Side-chain preferences of a minibinder against a Bacteroides nuclease domain protein

The target was a Phage-Barnase-EndoU-ColicinE5/D-RelE like nuclease 2 domain-containing protein from Bacteroides, possibly just one domain of it. The site combined a helical surface, carrying both hydrophobic and polar side chains, with the loops beside it.

Target sequence: MELEDLDDLFEYLDIDNPTKDQLYKMYGIYLNDFVSSTLYFEGRKVTVNNVLVRDKRDGYFMKKQKSFDHIVTRENKYSGKRQYDRDRANKIHWVKVIIENSKSPLIRRFEKVDEDGNNNILLWYQDKSYIVILREKQPDLFLVTGYCVDATEEGRFKSEYEAYQNKKTSLRR

Starting minibinder, 64 residues: NEEEEDLKLIRKIAEYIAKRSSNQSEAMENYRDYIKEHPEIAKKFKEDPILLFKFFQILFDLLN

Modelled complex:
């Protein structure tokens, strides 16, 4: 699958009430992409948080890897609890495609240190407003998350990307 | 029918892997080895992600 072909997984997805088949498909795609084989980025293994969790949203029947849960949910700012996010769930299959095609001119690759001091690699599909975040965990990389970039974040990411590119060009001189 | 055959197949595979695995970490390694050795199963799971999900639910239940 090519970057330009990326689109939403489901035409209709009720944010509060995904069907069981929709949930099973989302997780099955994640399992194919991150569990059935090893994913590499620039020759380094991309690892995921494979701790199994269950929660009341799924009636404790659906055992989920924590990284899957984190990608398809977001924190509700009022309750502090995580809930399914329509836009994230609809793009679960984008994460692998972006990582595998990160050399494409459509992907803005940059690095930054986060608030906790972690060295992160950001793979920004700017034209489709999506970002994948990988974390340095020598010798490997860790998949932190993938999510849709909103208007407030776009300006910040653009500035961070440009600063990274300028720094990289200066060091080469 | 094909759906019933598929469910029998994934249960058989899950049982095979579970018998050879002491914990989740070992089961994941054995699963990846199995997929590598059986590309027809890997293709089946790529084409039917719901089937792969059902396989993992069976496998994780067997590991308890």

All structures and binding outcomes here were predicted by a model, and none was measured in an experiment.

At the start, helix 4 of the binder laid Pro49, Ile50, Leu52, Phe53 and Phe56 against the target's helical surface, while its Phe60 reached the target's own Leu52 in a loop. Binder Gln24 and Tyr31, in helix 2, hydrogen bonded to the target's Asn50 backbone and Ser36, respectively. Each mutant was built from and compared with the parent sequence, meaning the best design up to that point.

The first mutation was F53I, in helix 4, where the phenylalanine had rested against target Tyr24, Tyr27 and Met62. Predicted affinity after the change was greatly reduced. The model could no longer place the binder with confidence, so there were no new contacts to read. Isoleucine is hydrophobic too, which suggested that this patch needed the reach and flat face of a ring.

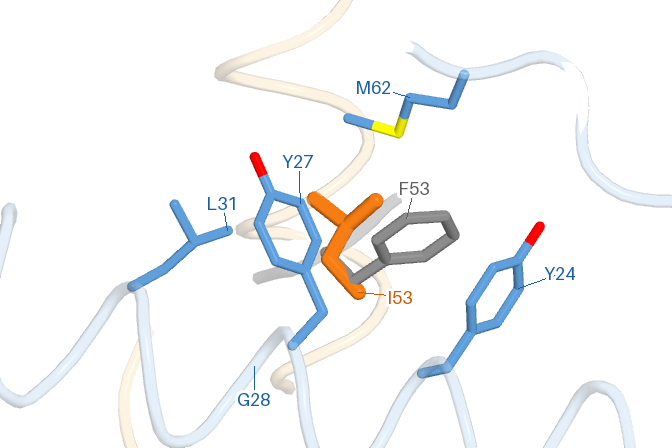
F53I near target Tyr24, Tyr27 and Met62, with the old side chain in gray, the new one in orange and target residues in blue. Throughout, dashed lines are the polar contacts of just the one model drawn; the text goes by what most predictions agree on, which may be fewer bonds.

Y31R and F53R came together, replacing the tyrosine bonded to target Ser36 and that same phenylalanine. The pair was predicted to be a severe impairment, and no reliable complex emerged. A charge in the hydrophobic patch around target Tyr24 was a plausible cause, although the loss of binder Tyr31 could have contributed as well.

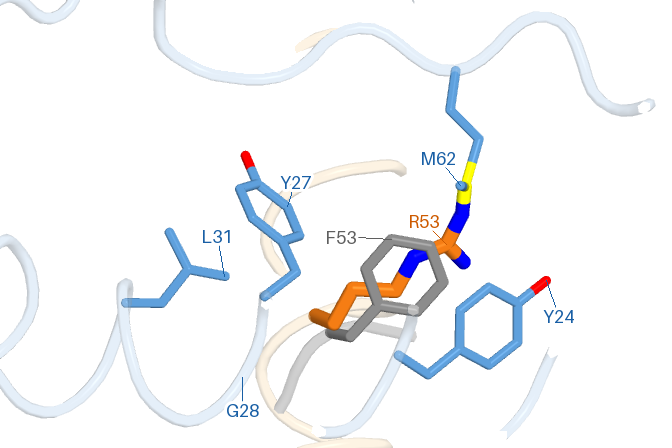
F53R with target Tyr24, Tyr27, Leu31 and Met62.

Another mutant combined L7E, at a helix 1 position with no steady target contact, and F60D, which removed the ring lying on target Leu52. Compared with the parent sequence, it produced looser modelled binding. Glu7 still made no lasting contact, while Asp60 gave up the leucine for a salt bridge to target Lys63. The bridge may not have repaid the lost packing, or L7E may have unsettled the binder's fold.

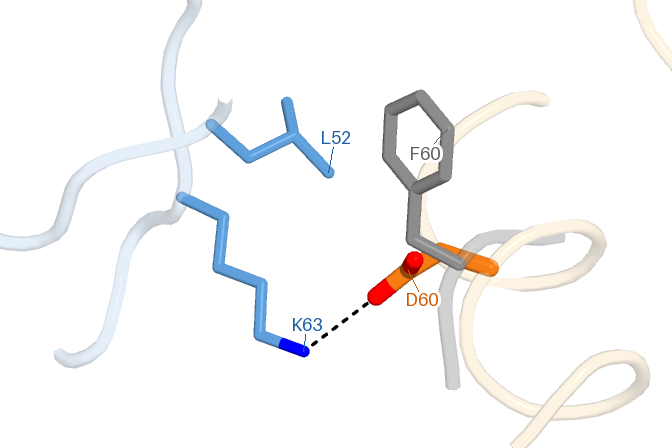
F60D beside target Leu52 and Lys63.

Q57E changed a helix 4 glutamine that only grazed target Tyr27, Met62 and Lys63. Computed affinity was reduced. Glu57 made faint contact with target Tyr24 and Met62, and binder Pro49 lost its packing on target Lys25. Perhaps a full charge was costly at the rim of a hydrophobic patch, but contacts this light explained little.

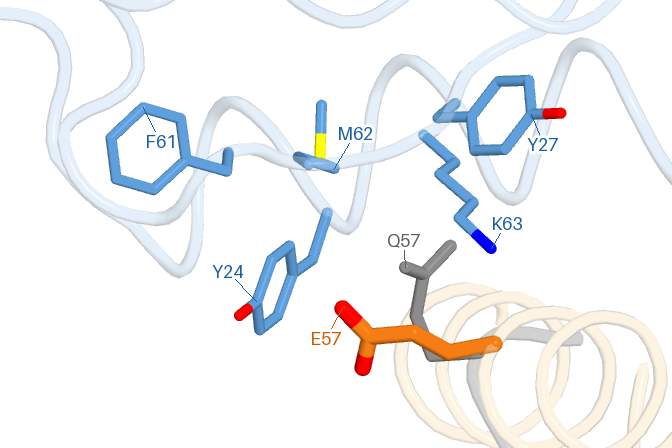
Q57E among target Tyr24, Tyr27, Met62 and Lys63.

F45G removed the side chain of a helix 3 residue whose backbone hydrogen bonded to target Asn32. The prediction was a major impairment, with no dependable placement of the binder. Glycine can make the same backbone bond, so the likelier explanation was that the ring supported the binder's own structure and held that backbone in position.

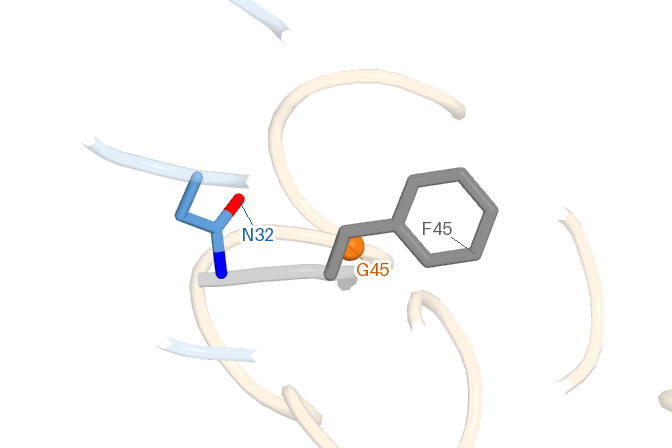
F45G next to target Asn32.

In helix 2, R32M replaced an arginine that brushed target Val35 and Ser36. This mutant was expected to bind more loosely than the parent sequence, even though Met32 settled against Ser36. That target loop is rich in serine and threonine, and may have preferred a partner able to donate hydrogen bonds.

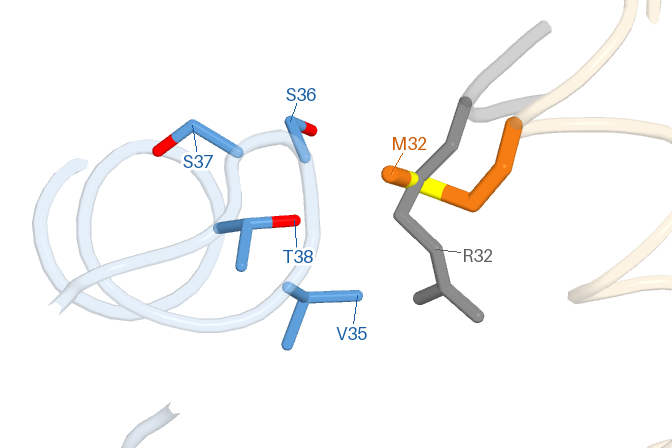
R32M along target Val35, Ser36, Ser37 and Thr38.

L52F enlarged the binder's helix 4 leucine, which had sat against target Leu31 and Asn32. Predicted affinity fell sharply, and the model found no convincing bound arrangement. The leucine probably occupied a close-fitting space that could not take a rigid ring.

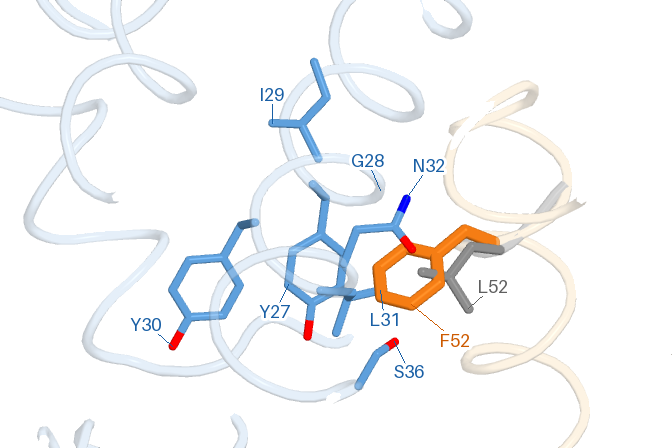
L52F, laid onto the earlier design's pose, with target Gly28, Leu31 and Asn32.

L52A and F53D then altered neighboring binder residues, the first in contact with target Leu31 and Asn32 and the second with Tyr24, Tyr27 and Met62. Together they were a large predicted impairment, leaving the binder's position uncertain. Alanine would leave a gap, and aspartate is costly to pull out of water, so either could have been responsible.

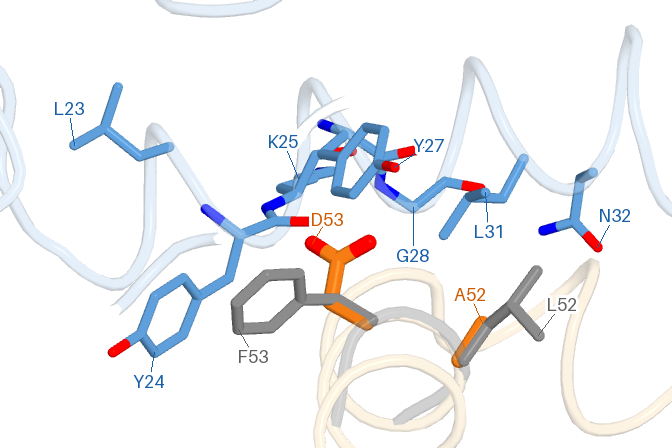
L52A and F53D, laid onto the earlier design's pose, with target Tyr24, Tyr27, Leu31 and Asn32.

F45R put a long, charged side chain on the residue whose backbone bonded to target Asn32. Against the parent sequence, it gave far looser computed binding and no trustworthy complex. Taken with the glycine result, this suggested that the position needed hydrophobic packing, which length alone could not supply.

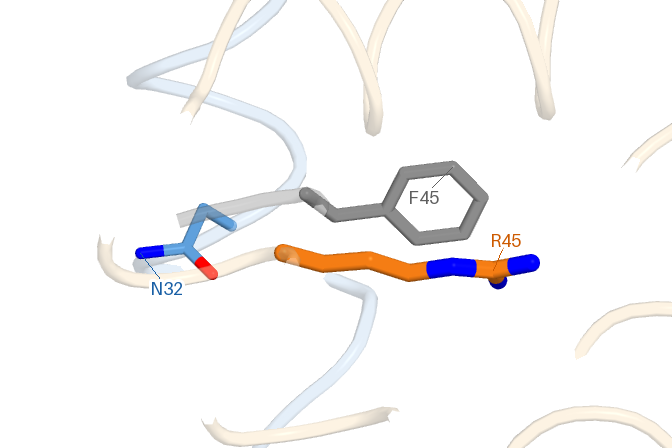
F45R next to target Asn32.

M28Y changed a helix 2 methionine that only just reached target Val35. Predicted affinity was greatly improved, and this mutant became the parent sequence. Tyr28 packed against target Val35 and Asn50 and hydrogen bonded to Gln65, although binder Pro49 lost contact with target Lys25. Tyrosine seemed to suit this partly polar spot, with a ring to fill underused space and a hydroxyl to meet a nearby amide.

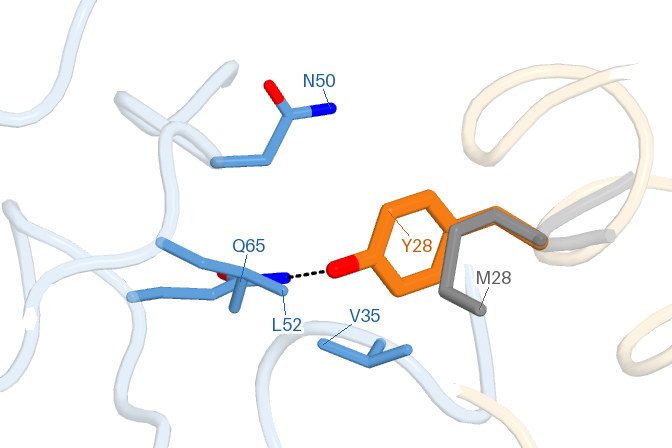
M28Y among target Val35, Asn50, Leu52 and Gln65.

With Tyr28 carried forward, N23D altered a binder loop residue that had no steady contact with the target. The model rated it a probable impairment. Asp23 made no persistent contact either, so the interface offered no explanation.

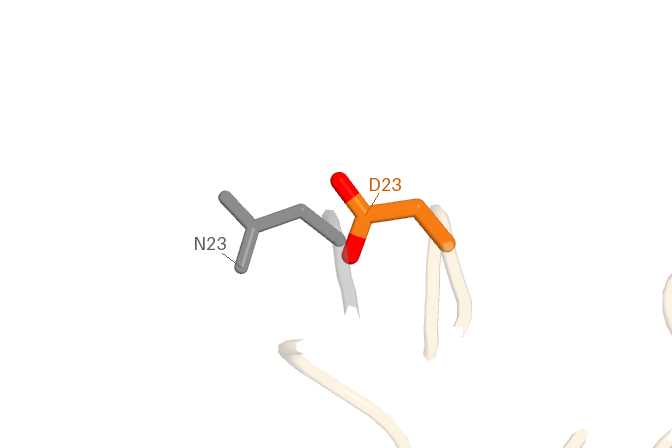
N23D, with no target residue close enough to be drawn.

F60E replaced the helix 4 ring resting on target Leu52. Compared with the parent sequence, it produced tighter predicted binding and was kept. Glu60 still packed against that leucine, while binder Gln24 regained its bond to the target's Asn50 backbone and binder Pro49 its contact with target Lys25. Glutamate is one methylene longer than aspartate, which may have let it preserve the packing while bringing a negative charge near target Lys63. The comparison was imperfect, since the aspartate mutant had also carried L7E and lacked Tyr28.

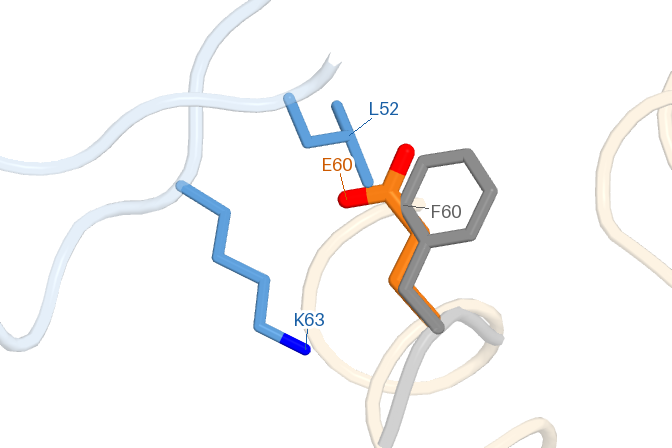
F60E beside target Leu52 and Lys63.

On the parent sequence now holding M28Y and F60E, F45L changed the residue that bonded through its backbone to target Asn32. Modelled affinity was greatly reduced. Leu45 hardly met Asn32, the backbone bond passed to binder Lys46, and binder Arg32 lost the packing it had by then made on target Val35. With glycine, arginine and leucine all faring badly, the size and shape of phenylalanine appeared necessary to seat helix 3.

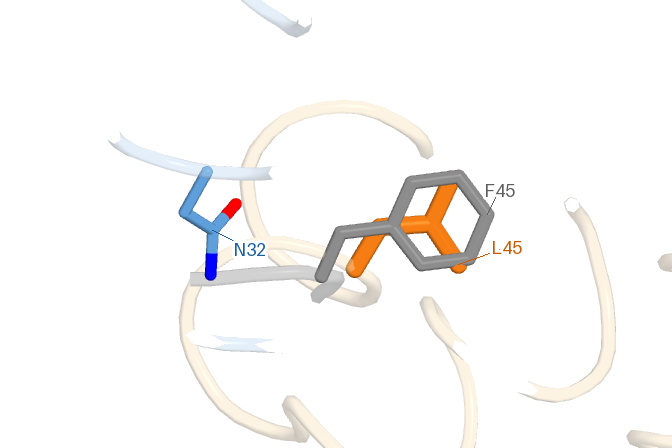
F45L next to target Asn32.

F56M was paired with N64D. Binder Phe56 had lain against target Leu31 and Val35, and the terminal Asn64 had skimmed target Lys63. The pair was a probable improvement in the model, and both mutations joined the parent sequence. Met56 kept only the Leu31 contact, Asp64 formed a salt bridge with Lys63, and binder Tyr28 recovered its packing on target Asn50, which had lapsed. The charge pair was an appealing explanation, but the flexible methionine might also have given Tyr28 room to settle.

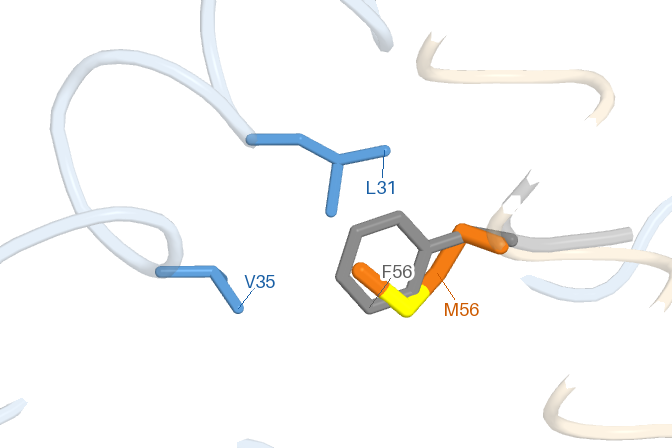
F56M with target Leu31 and Val35.

R32V shortened an arginine that, in this parent sequence, hydrogen bonded to the backbone of target Val35 and stretched across Val35, Ser36 and Ser37. The comparison predicted looser binding. Val32 was left in marginal contact with Val35 and Ser36. As with methionine earlier, the side chain could not donate a hydrogen bond, so both reach and a polar tip probably mattered.

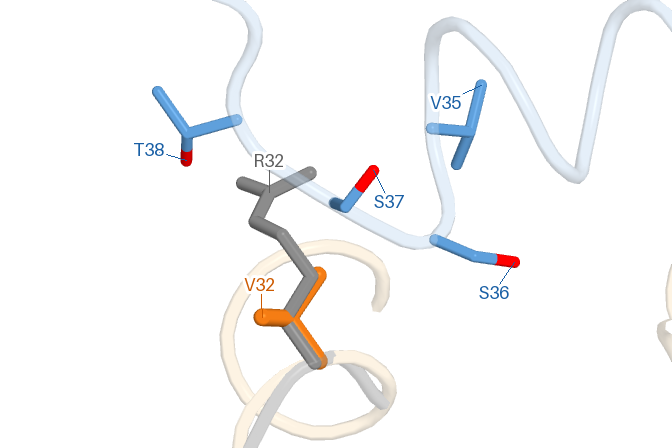
R32V along target Val35, Ser36, Ser37 and Thr38.

Q24R came with the reversion M56F. Binder Gln24 had bonded to the target's Asn50 backbone and leaned on its Leu52, while Met56 had touched target Leu31. Predicted affinity was essentially unchanged, and the parent sequence stayed. Arg24 reproduced the glutamine's contacts and Phe56 regained target Val35, but binder Tyr28 lost its packing on Asn50. Both positions seemed tolerant, although opposing effects could have cancelled.

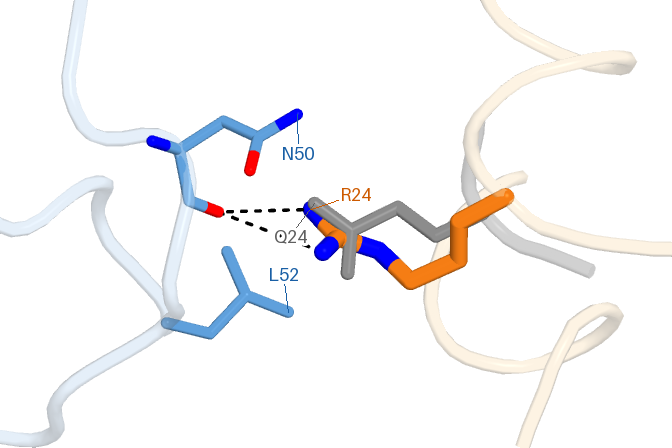
Q24R beside target Asn50 and Leu52.

P49N replaced the proline near the start of helix 4, which sat against target Gly28 and Ile29. The computed result was a severe impairment. Asn49 kept those contacts, added target Lys25 and hydrogen bonded to target Asn32, while binder Ile50 lost its hold on Lys25. Added contacts were a poor guide here, possibly because proline's rigidity and nonpolar ring were worth more.

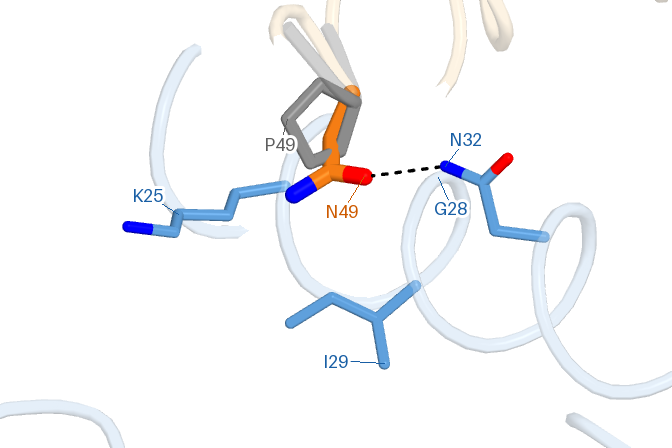
P49N among target Lys25, Gly28, Ile29 and Asn32.

P49G and F53Y changed that same proline together with the ring lying on target Tyr24, Tyr27 and Met62. Relative to the parent sequence, they produced looser predicted binding. Gly49 only grazed target Tyr24, Gly28 and Asn32, and Tyr53 held both tyrosines but lost Met62. Binder Gln57 also lost a hydrogen bond to the target's Lys63 backbone. Keeping a ring may explain why this was milder than the other changes at position 53, but the cost could not be divided between the mutations.

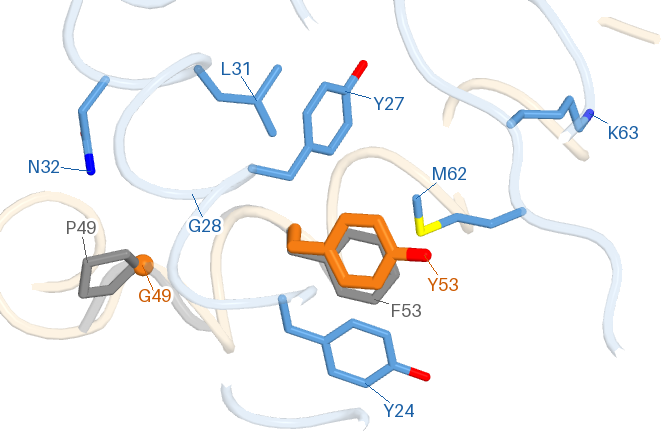
P49G and F53Y with target Tyr24, Tyr27, Gly28, Asn32 and Met62.

The best design overall carried M28Y, F56M, F60E and N64D. It ranked far above the start in predicted binding, and its interface was modelled with confidence.

Final sequence: NEEEEDLKLIRKIAEYIAKRSSNQSEAYENYRDYIKEHPEIAKKFKEDPILLFKFMQILEDLLD

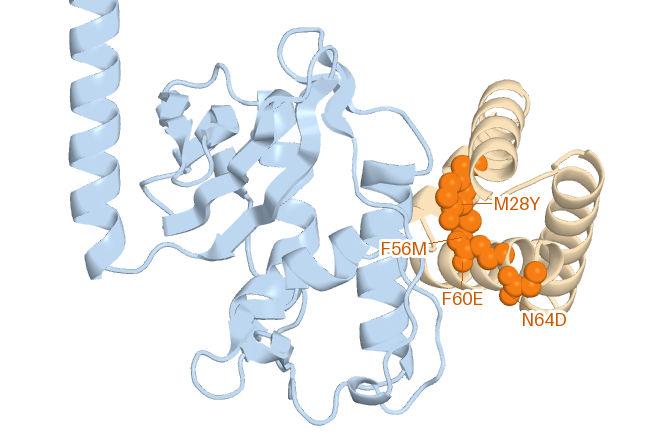
The whole final complex, with the target in pale blue, the binder in pale orange and the side chains that differ from the start as orange spheres.

For a binder to this target, the predictions favored a closely fitted hydrophobic face on helix 4. That meant proline at 49 against target Gly28 and Ile29, leucine at 52 against target Leu31 and Asn32, and phenylalanine at 53 against target Tyr24, Tyr27 and Met62. Position 56 appeared to accept methionine or phenylalanine. In helix 3, phenylalanine was strongly preferred at 45, even though its bond to the target came from the backbone.

Toward the target's loops, the predictions favored side chains that could both pack and hydrogen bond: tyrosine at binder position 28, arginine at 32, and glutamine or perhaps arginine at 24. They also favored an acidic end to the binder, with Glu60, Asp61 and Asp64 gathered around target Lys63, but a neutral glutamine at 57. Binder Tyr31, Ile35, Ile50 and Asp61 made contacts that were never tested individually. The changes to avoid, by these predictions, were removing the ring at 45 or 53, resizing Leu52, replacing Pro49, stripping the polar tip from 32, and putting charge into the hydrophobic center.